# Mutating a minibinder against the divalent cation tolerance protein CutA

The target was CutA from Pseudomonadota: MSSPILVLTTFPDIDTAQRMSREMVQAKLAACVNIAAAGQSIYMWEGKIFQETEHIAIIKTTDKCYPELESYIKTQHPYELPEIISTPITNGSKDYLDWLMNDLTNELTTKTTS

The starting binder was: MKEREEAEEYMRRVIRVAIRMLRNGLSVEAARDYLRRAAEKKPELYEELAEEVEEILEYLIEYVREEEEQ

A model of the two together, with the target as the first chain:
């Protein structure tokens, strides 16, 4: 039994975000990836404040896909330590969550009941 | 034993991702790039994986093709 989750990561540029997001969706590692417009990341590193322009990616997937999704991101991401964090989707519209779950399980059974 | 077991699990995960890419119609080049980068991310495995990327890829292409014929 799988459960829907959101996974967040960031990309340094739109070309990388688009390429990796297309691959994740095509490979069924994610049902959907939302790529935000460029924003700002502010963080402390070695005692200094840094500010970088980045694109947030919101990845809709399942807990069953997560290990392979994480492996994909770690391998393909240009950062040595990319941000990869997840949170459960506790509620959502049934039809949308059913679509998310069915898309990633590659289920071909047609549900005709309502 | 722990180091060998961890390396084998890493490789299994890498292989499953590559299979998923090929199974779902991503290009051979995309799968090759993924395998090559995976080898680069694990220096302790680099020699074996990097030397075998093309052999692994050829095997995975055949594996997926046979799957589709079932």
């Amino acid at each position: 039994m799988s459960s829907p989750i959101l996974v967040l990561t960031t990309f340094p540029d739109i070309d990388t975000a688009q390429r990796m997001s297309r691959e994740m969706v095509q490979a069924k590692l994610a049902a959907c990836v939302n790529i935000a417009a460029a924003g700002q990341s502010i963080y402390m590193w070695e005692g200094k404040i840094f500010q970088e322009t980045e694109h947030i990616a919101i990845i809709k997937t399942t807990d069953k896909c997560y290990p392979e999704l994480e492996s994909y991101i770690k391998t393909q991401h240009p950062y040595e330590l990319p941000e990869i964090i997840s949170t459960p989707i506790t509620n959502g519209s049934k039809d949308y969550l059913d679509w998310l779950m069915n898309d990633l399980t590659n289920e071909l059974t047609t549900k005709t009941t309502s | 034993m722990k180091e060998r077991e961890e390396a084998e699990e890493y490789m299994r995960r890498v292989i499953r991702v590559a299979i998923r890419m090929l199974r779902n119609g991503l290009s051979v080049e995309a799968a090759r790039d993924y395998l090559r980068r995976a080898a680069e991310k694990k220096p302790e495995l680099y020699e074996e994986l990097a030397e075998e990327v093309e052999e692994i890829l050829e095997y995975l292409i055949e594996y997926v093709r046979e799957e589709e014929e079932q």

Nothing here was measured; every structure and outcome is a computed prediction.

## M21F/L26F/R36A

The computed verdict on M21F/L26F/R36A was greatly reduced binding. The binder's Phe21 rested against target Ala27 and Tyr72, Phe26 kept leucine's partners, and position 36 stayed clear of the target. Hydrogen bonds from binder Asn24 and Asp33 disappeared while Arg20 gained one, but no single mutation could be blamed.

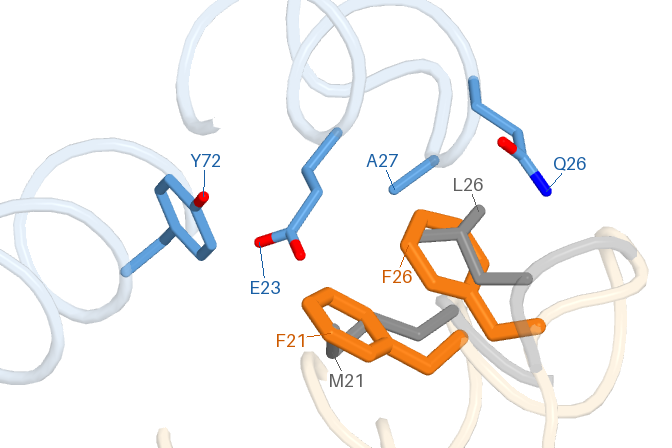
M21F and L26F are shown with target Glu23, Gln26, Ala27 and Tyr72 (old side chains gray, new ones orange, target blue). Throughout, dashed lines are the polar contacts of just the one model drawn; the text follows the consensus of the predictions, so the two can differ.

## N24E/A38L/K41N

Incorporating N24E/A38L/K41N was predicted to reduce affinity sharply, and the binder could not be placed reliably. Its Asn24, on the first helix, had hydrogen-bonded to the backbone of target Ala27, while Lys41, on the second, had leaned on target Thr75. Either loss might have mattered, as might the bulkier Leu38.

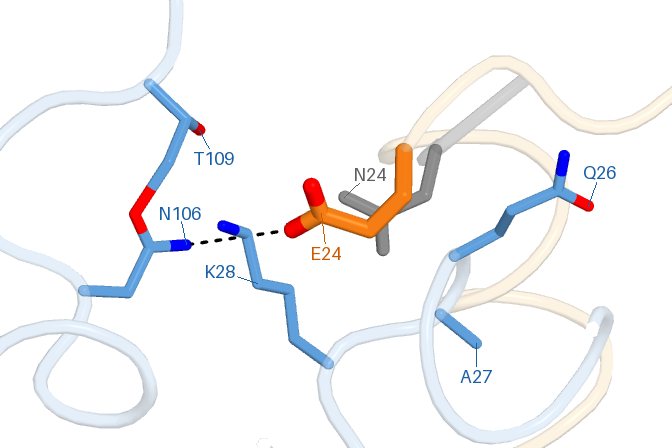
N24E is shown near target Gln26, Ala27 and Lys28.

## Y34L

Bearing Y34L, the binder was predicted to bind more strongly, and this mutant became the running best. On the second helix, leucine gave up tyrosine's hydrogen bond to target Ser71 but still fitted against Tyr72, Thr75 and Gln76. Binder Tyr10 also gained a hydrogen bond to target Thr75. Perhaps a smaller nonpolar side chain let the helices settle together better.

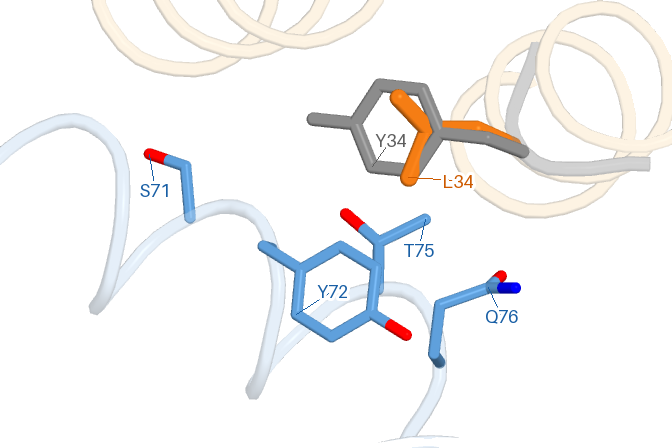
Y34L is shown with target Ser71, Tyr72, Thr75 and Gln76.

## L26F

Modelled binding after L26F remained comparable, so Y34L alone went forward. From the loop after the binder's first helix, either side chain covered target Glu23, Gln26 and Ala27. The ring found no new partner, and nearby gains and losses may have cancelled.

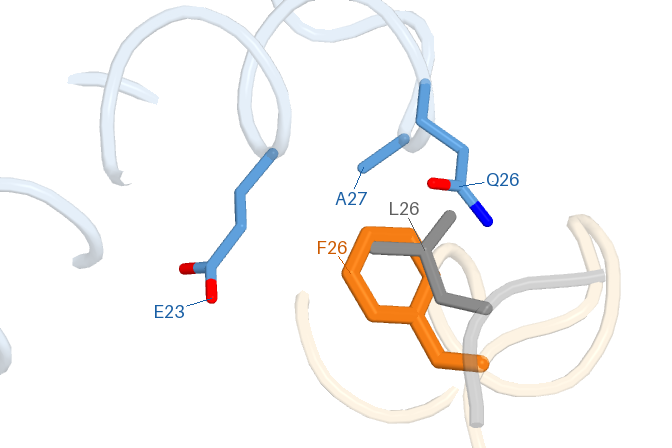
L26F is shown with target Glu23, Gln26 and Ala27.

## V17N

Engineered into the running best, V17N greatly loosened predicted binding. Valine, on the binder's first helix, had nestled against target Glu68 and Tyr72. Asparagine formed hydrogen bonds to their backbones, but these probably did not repay the cost of taking a polar amide out of water.

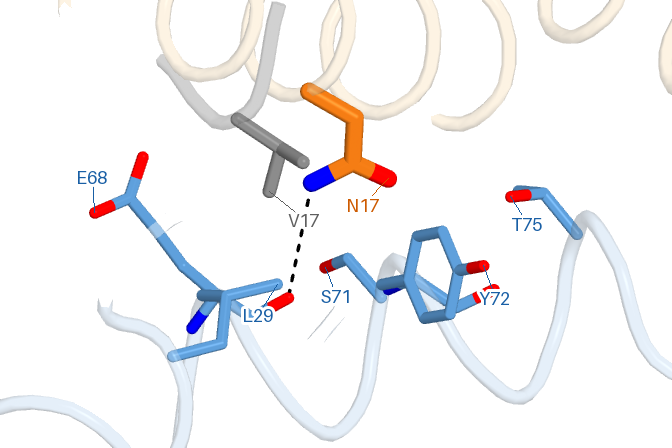
V17N is shown with target Glu68, Ser71 and Tyr72.

## R13I/A31V/E69A

The computed verdict on R13I/A31V/E69A was improved binding, and all three joined the running best. Binder Arg13 had by then been touching target Pro67; isoleucine instead lay against Glu68 and Ser71. Positions 31 and 69 made no lasting contact with the target. A compact nonpolar group at 13 was a plausible explanation, though its effect was never isolated.

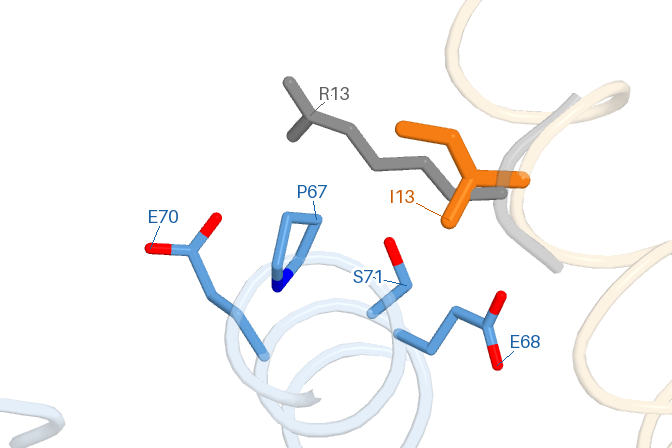
R13I is shown with target Pro67, Glu68 and Ser71.

## Y10W/R20K/N24I

Incorporating Y10W/R20K/N24I was predicted to lower affinity drastically, leaving no dependable arrangement of the complex. All three original residues had made hydrogen bonds. Binder Arg20 had also lain across target Ala27 and Leu29 and formed a salt bridge with Glu68. Lysine kept the charge but lacked arginine's flat, forked tip, one possible cause among several.

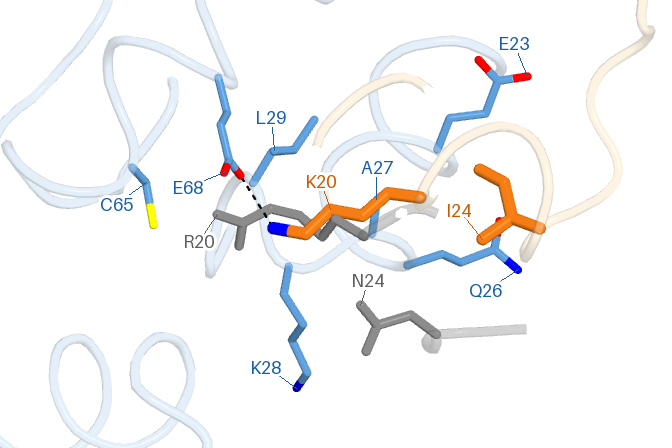
R20K and N24I are shown with target Ala27, Lys28, Leu29 and Glu68.

## L26F/L34R/L45Q

Bearing L26F/L34R/L45Q, the binder was expected to bind far less strongly, and its position became uncertain. L26F alone had been tolerated, and binder Leu45 had stood apart from the target. Suspicion therefore fell on Arg34, which put a long, charged chain where leucine had met target Thr75 and Gln76.

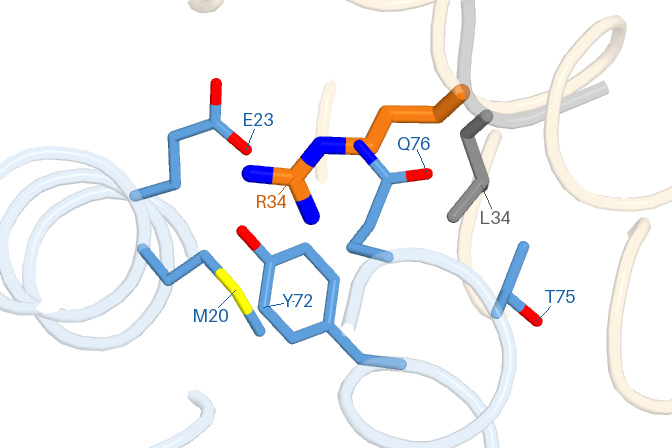
L34R is overlaid on the earlier design's pose, near target Tyr72, Thr75 and Gln76.

## R20N/R37M/A38V

Predicted binding after R20N/R37M/A38V deteriorated severely, with no trustworthy docking. Asparagine lacked the reach and charge of the binder's Arg20, which had bridged to target Glu68. Binder Arg37 had also touched target Gln76, however, so the changes on the second helix could have contributed.

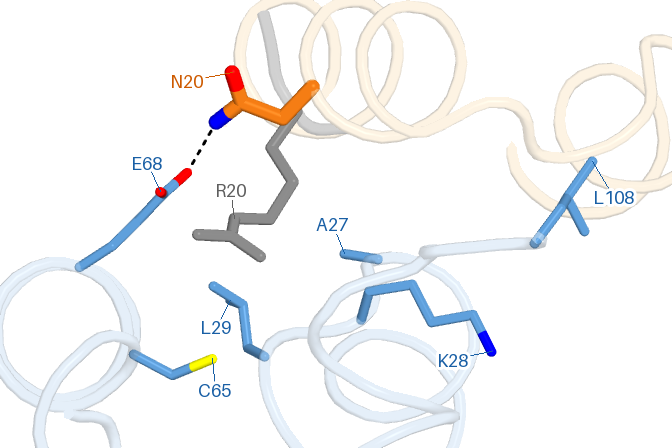
R20N is shown with target Ala27, Lys28, Leu29 and Glu68.

## Y10E/R20D/A30R

Engineered into the running best, Y10E/R20D/A30R greatly weakened modelled binding, and no convincing complex emerged. Aspartate reversed the binder's charge facing target Glu68, presumably replacing attraction with repulsion. The mutant also removed Tyr10, which had bonded to target Thr75, and put a large side chain near target Glu23.

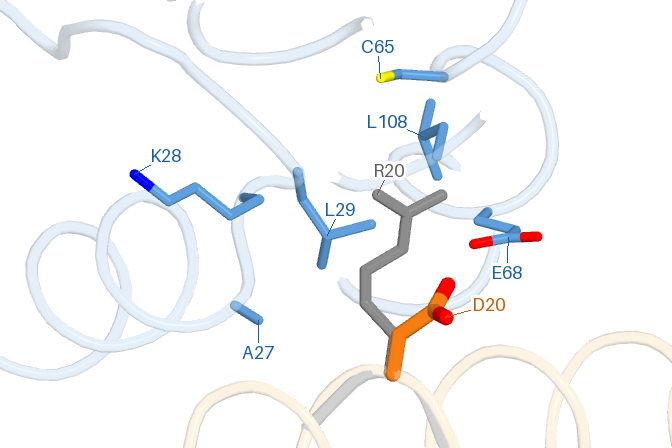
R20D is overlaid on the earlier design's pose, near target Lys28, Leu29 and Glu68.

## R37K

The computed verdict on R37K was essentially unchanged binding, and arginine stayed. The binder's lysine lost the contact with target Gln76 and sat near the like charge of target Arg19. Neither change appeared to matter much.

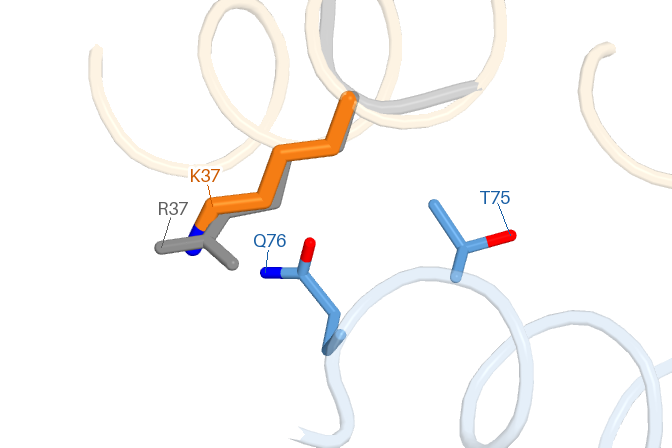
R37K is shown with target Thr75 and Gln76.

## V17A/D33E/R37H

Incorporating V17A/D33E/R37H was predicted to cut affinity steeply. The binder's Ala17 only grazed target Glu68, and Glu33 lost aspartate's hydrogen bond to target Gln76, although His37 made one of its own. Shrinking Val17 may have left the interface underfilled, but the mutations were not separated.

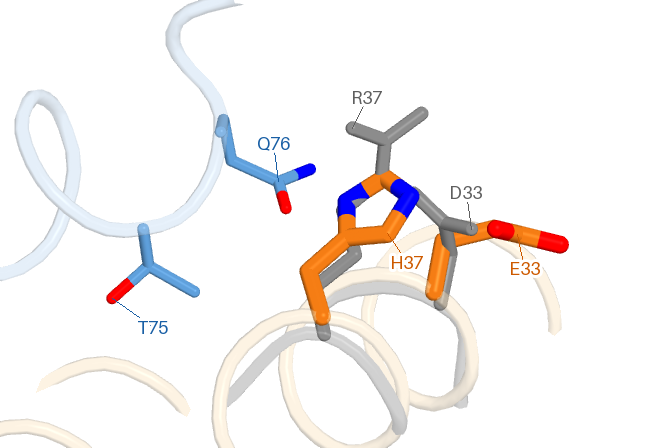
D33E and R37H are shown with target Thr75 and Gln76.

## R16Y

Bearing R16Y, the binder was predicted to bind less strongly. Both side chains reached from its first helix to target Glu68, but only arginine formed a salt bridge. That suggested charge mattered here beyond simple contact.

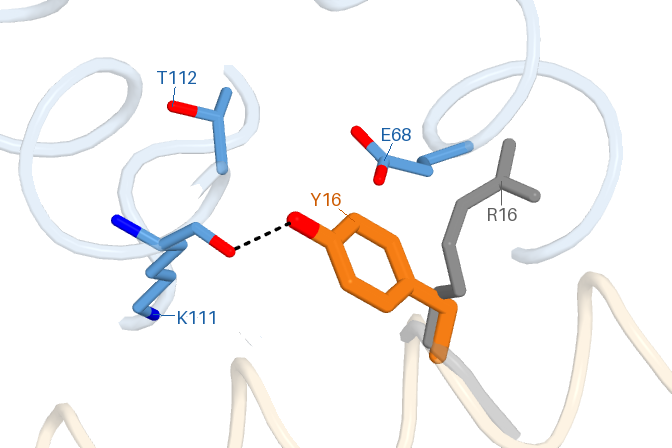
R16Y is shown with target Glu68, Lys111 and Thr112.

## V17P

Modelled binding after V17P deteriorated sharply. Proline touched target Ser71 and Tyr72, but both it and binder Ile13 lost contact with target Glu68. Although nonpolar, proline lacks a backbone amide hydrogen and may have distorted the first helix.

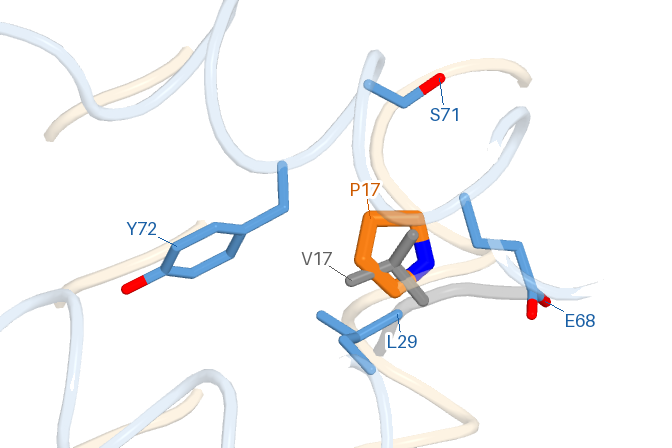
V17P is shown with target Glu68, Ser71 and Tyr72.

## V17H

Engineered into the running best, V17H greatly loosened predicted binding and left the binder's placement in doubt. Histidine brought a larger, polar ring to the spot beside target Glu68 and Tyr72. Together with the earlier substitutions, this suggested a site that needed valine's size and nonpolar surface on an intact helix.

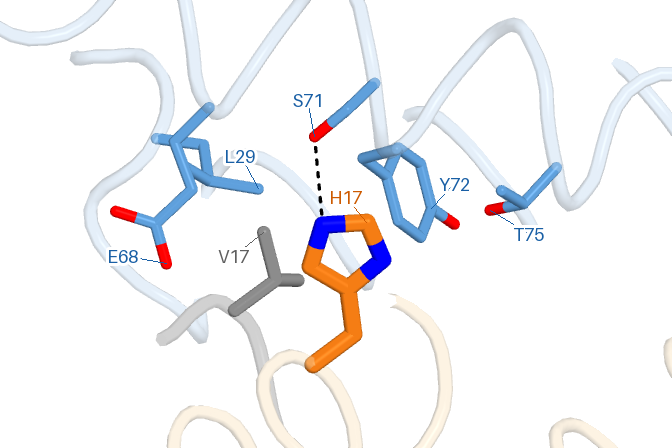
V17H is shown with target Leu29, Glu68 and Tyr72.

## V14L/L26F/A30F

The computed verdict on V14L/L26F/A30F was improved binding, making this the running best. The binder's Phe30 lay against target Glu23, which alanine had hardly reached. Phe26 kept leucine's partners, and Leu14 only brushed target Ser71 and Thr75. Binder Met21 now met target Ala27 and Tyr72, although Val17 lost the latter and Tyr10 lost its hydrogen bond. Fuller nonpolar packing probably helped, but the credit could not be divided.

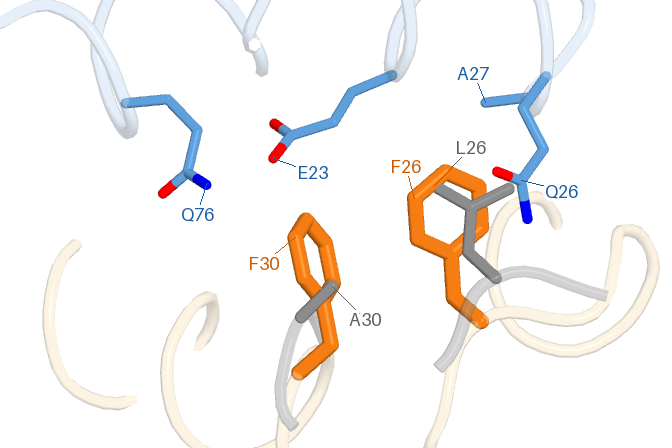
L26F and A30F are shown with target Glu23, Gln26, Ala27 and Gln76.

## R20N

Incorporating R20N alone was predicted to reduce affinity dramatically. Binder Arg20 had rested on target Ala27 and Leu29, hydrogen-bonded to the backbones of Ala27 and Lys28, and formed salt bridges with Glu68 and Glu107. Asparagine scarcely reached Ala27, and new contacts elsewhere did not compensate. Here the loss could be traced to position 20 itself.

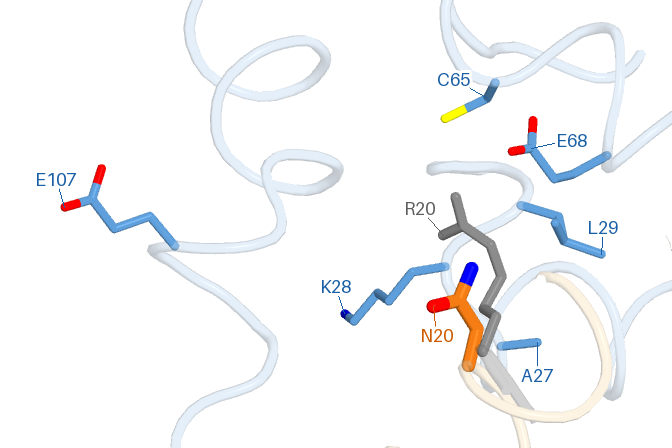
R20N is shown with target Ala27, Lys28, Glu68 and Glu107.

## I13L/R20Q/F30M

Bearing I13L/R20Q/F30M, the binder was expected to bind much less strongly, and it found no reliable position. Its residues 13 and 30, which had touched target Pro67, Glu68 and Glu23, stayed nonpolar. The likelier cause was Gln20, which could donate hydrogen bonds but could not replace arginine's salt bridges.

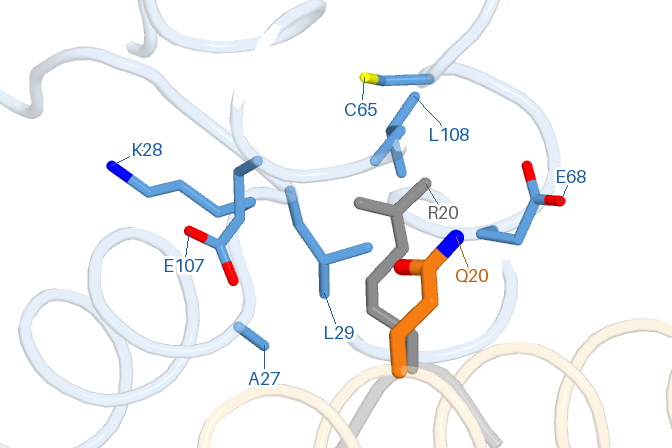
R20Q is shown with target Ala27, Lys28, Glu68 and Glu107.

## R37K

Predicted binding after R37K remained comparable on this newer background, and arginine was retained. It had lain against target Thr75 and hydrogen-bonded to Gln76, whereas lysine only skimmed them. Those contacts therefore seemed dispensable.

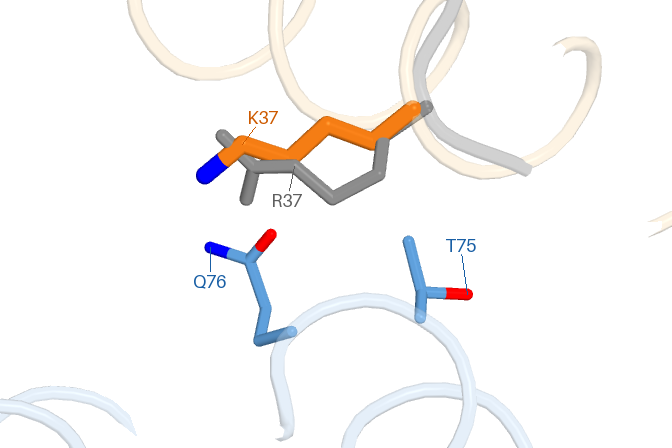
R37K is shown beside target Thr75 and Gln76.

## The resulting binder

The overall best carried R13I/V14L/L26F/A30F/A31V/Y34L/E69A: MKEREEAEEYMRILIRVAIRMLRNGFSVEFVRDLLRRAAEKKPELYEELAEEVEEILEYLIEYVREEEAQ

It was predicted to bind far better than the starting design, and its interface was modelled with confidence.

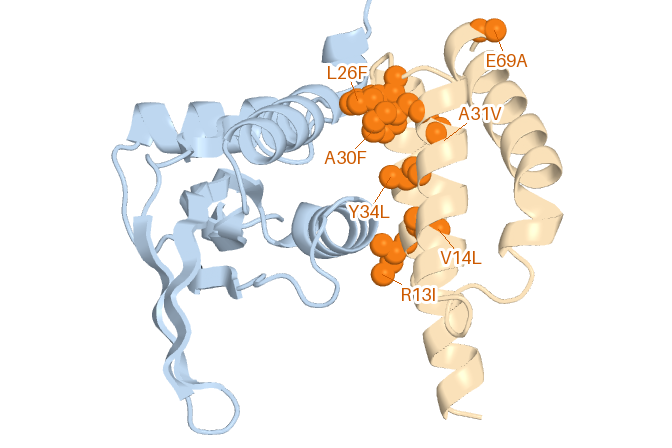
The final complex is shown with the target pale blue, the binder pale orange and the changed side chains as orange spheres.

## What CutA wanted from a binder

The predictions favored arginine at binder position 20, where one side chain joined the target's Ala27–Leu29 stretch to Glu68 and Glu107. Every mutant that replaced it fared far worse, though only asparagine was tried alone. Binder Arg16 supplied another useful charge at Glu68, and Arg23 paired with Glu107 but was never varied.

Around these charges, the models favored nonpolar side chains of suitable size. On the binder, that meant valine at 17, against target Glu68, and leucine over tyrosine at 34, against target Thr75 and Gln76. Binder Ile13 and Phe30 belonged to improved mutants, without individual proof. Position 26 accepted leucine or phenylalanine, and 37 arginine or lysine. Binder Asn24 and Lys41 bonded to the target backbone, and keeping them looked prudent, though neither was changed alone.

The predictions argued against removing the charges facing Glu68, against polar residues or proline at binder position 17 and, less certainly, against alanine there or arginine at 34. New hydrogen bonds alone did not guarantee stronger predicted binding.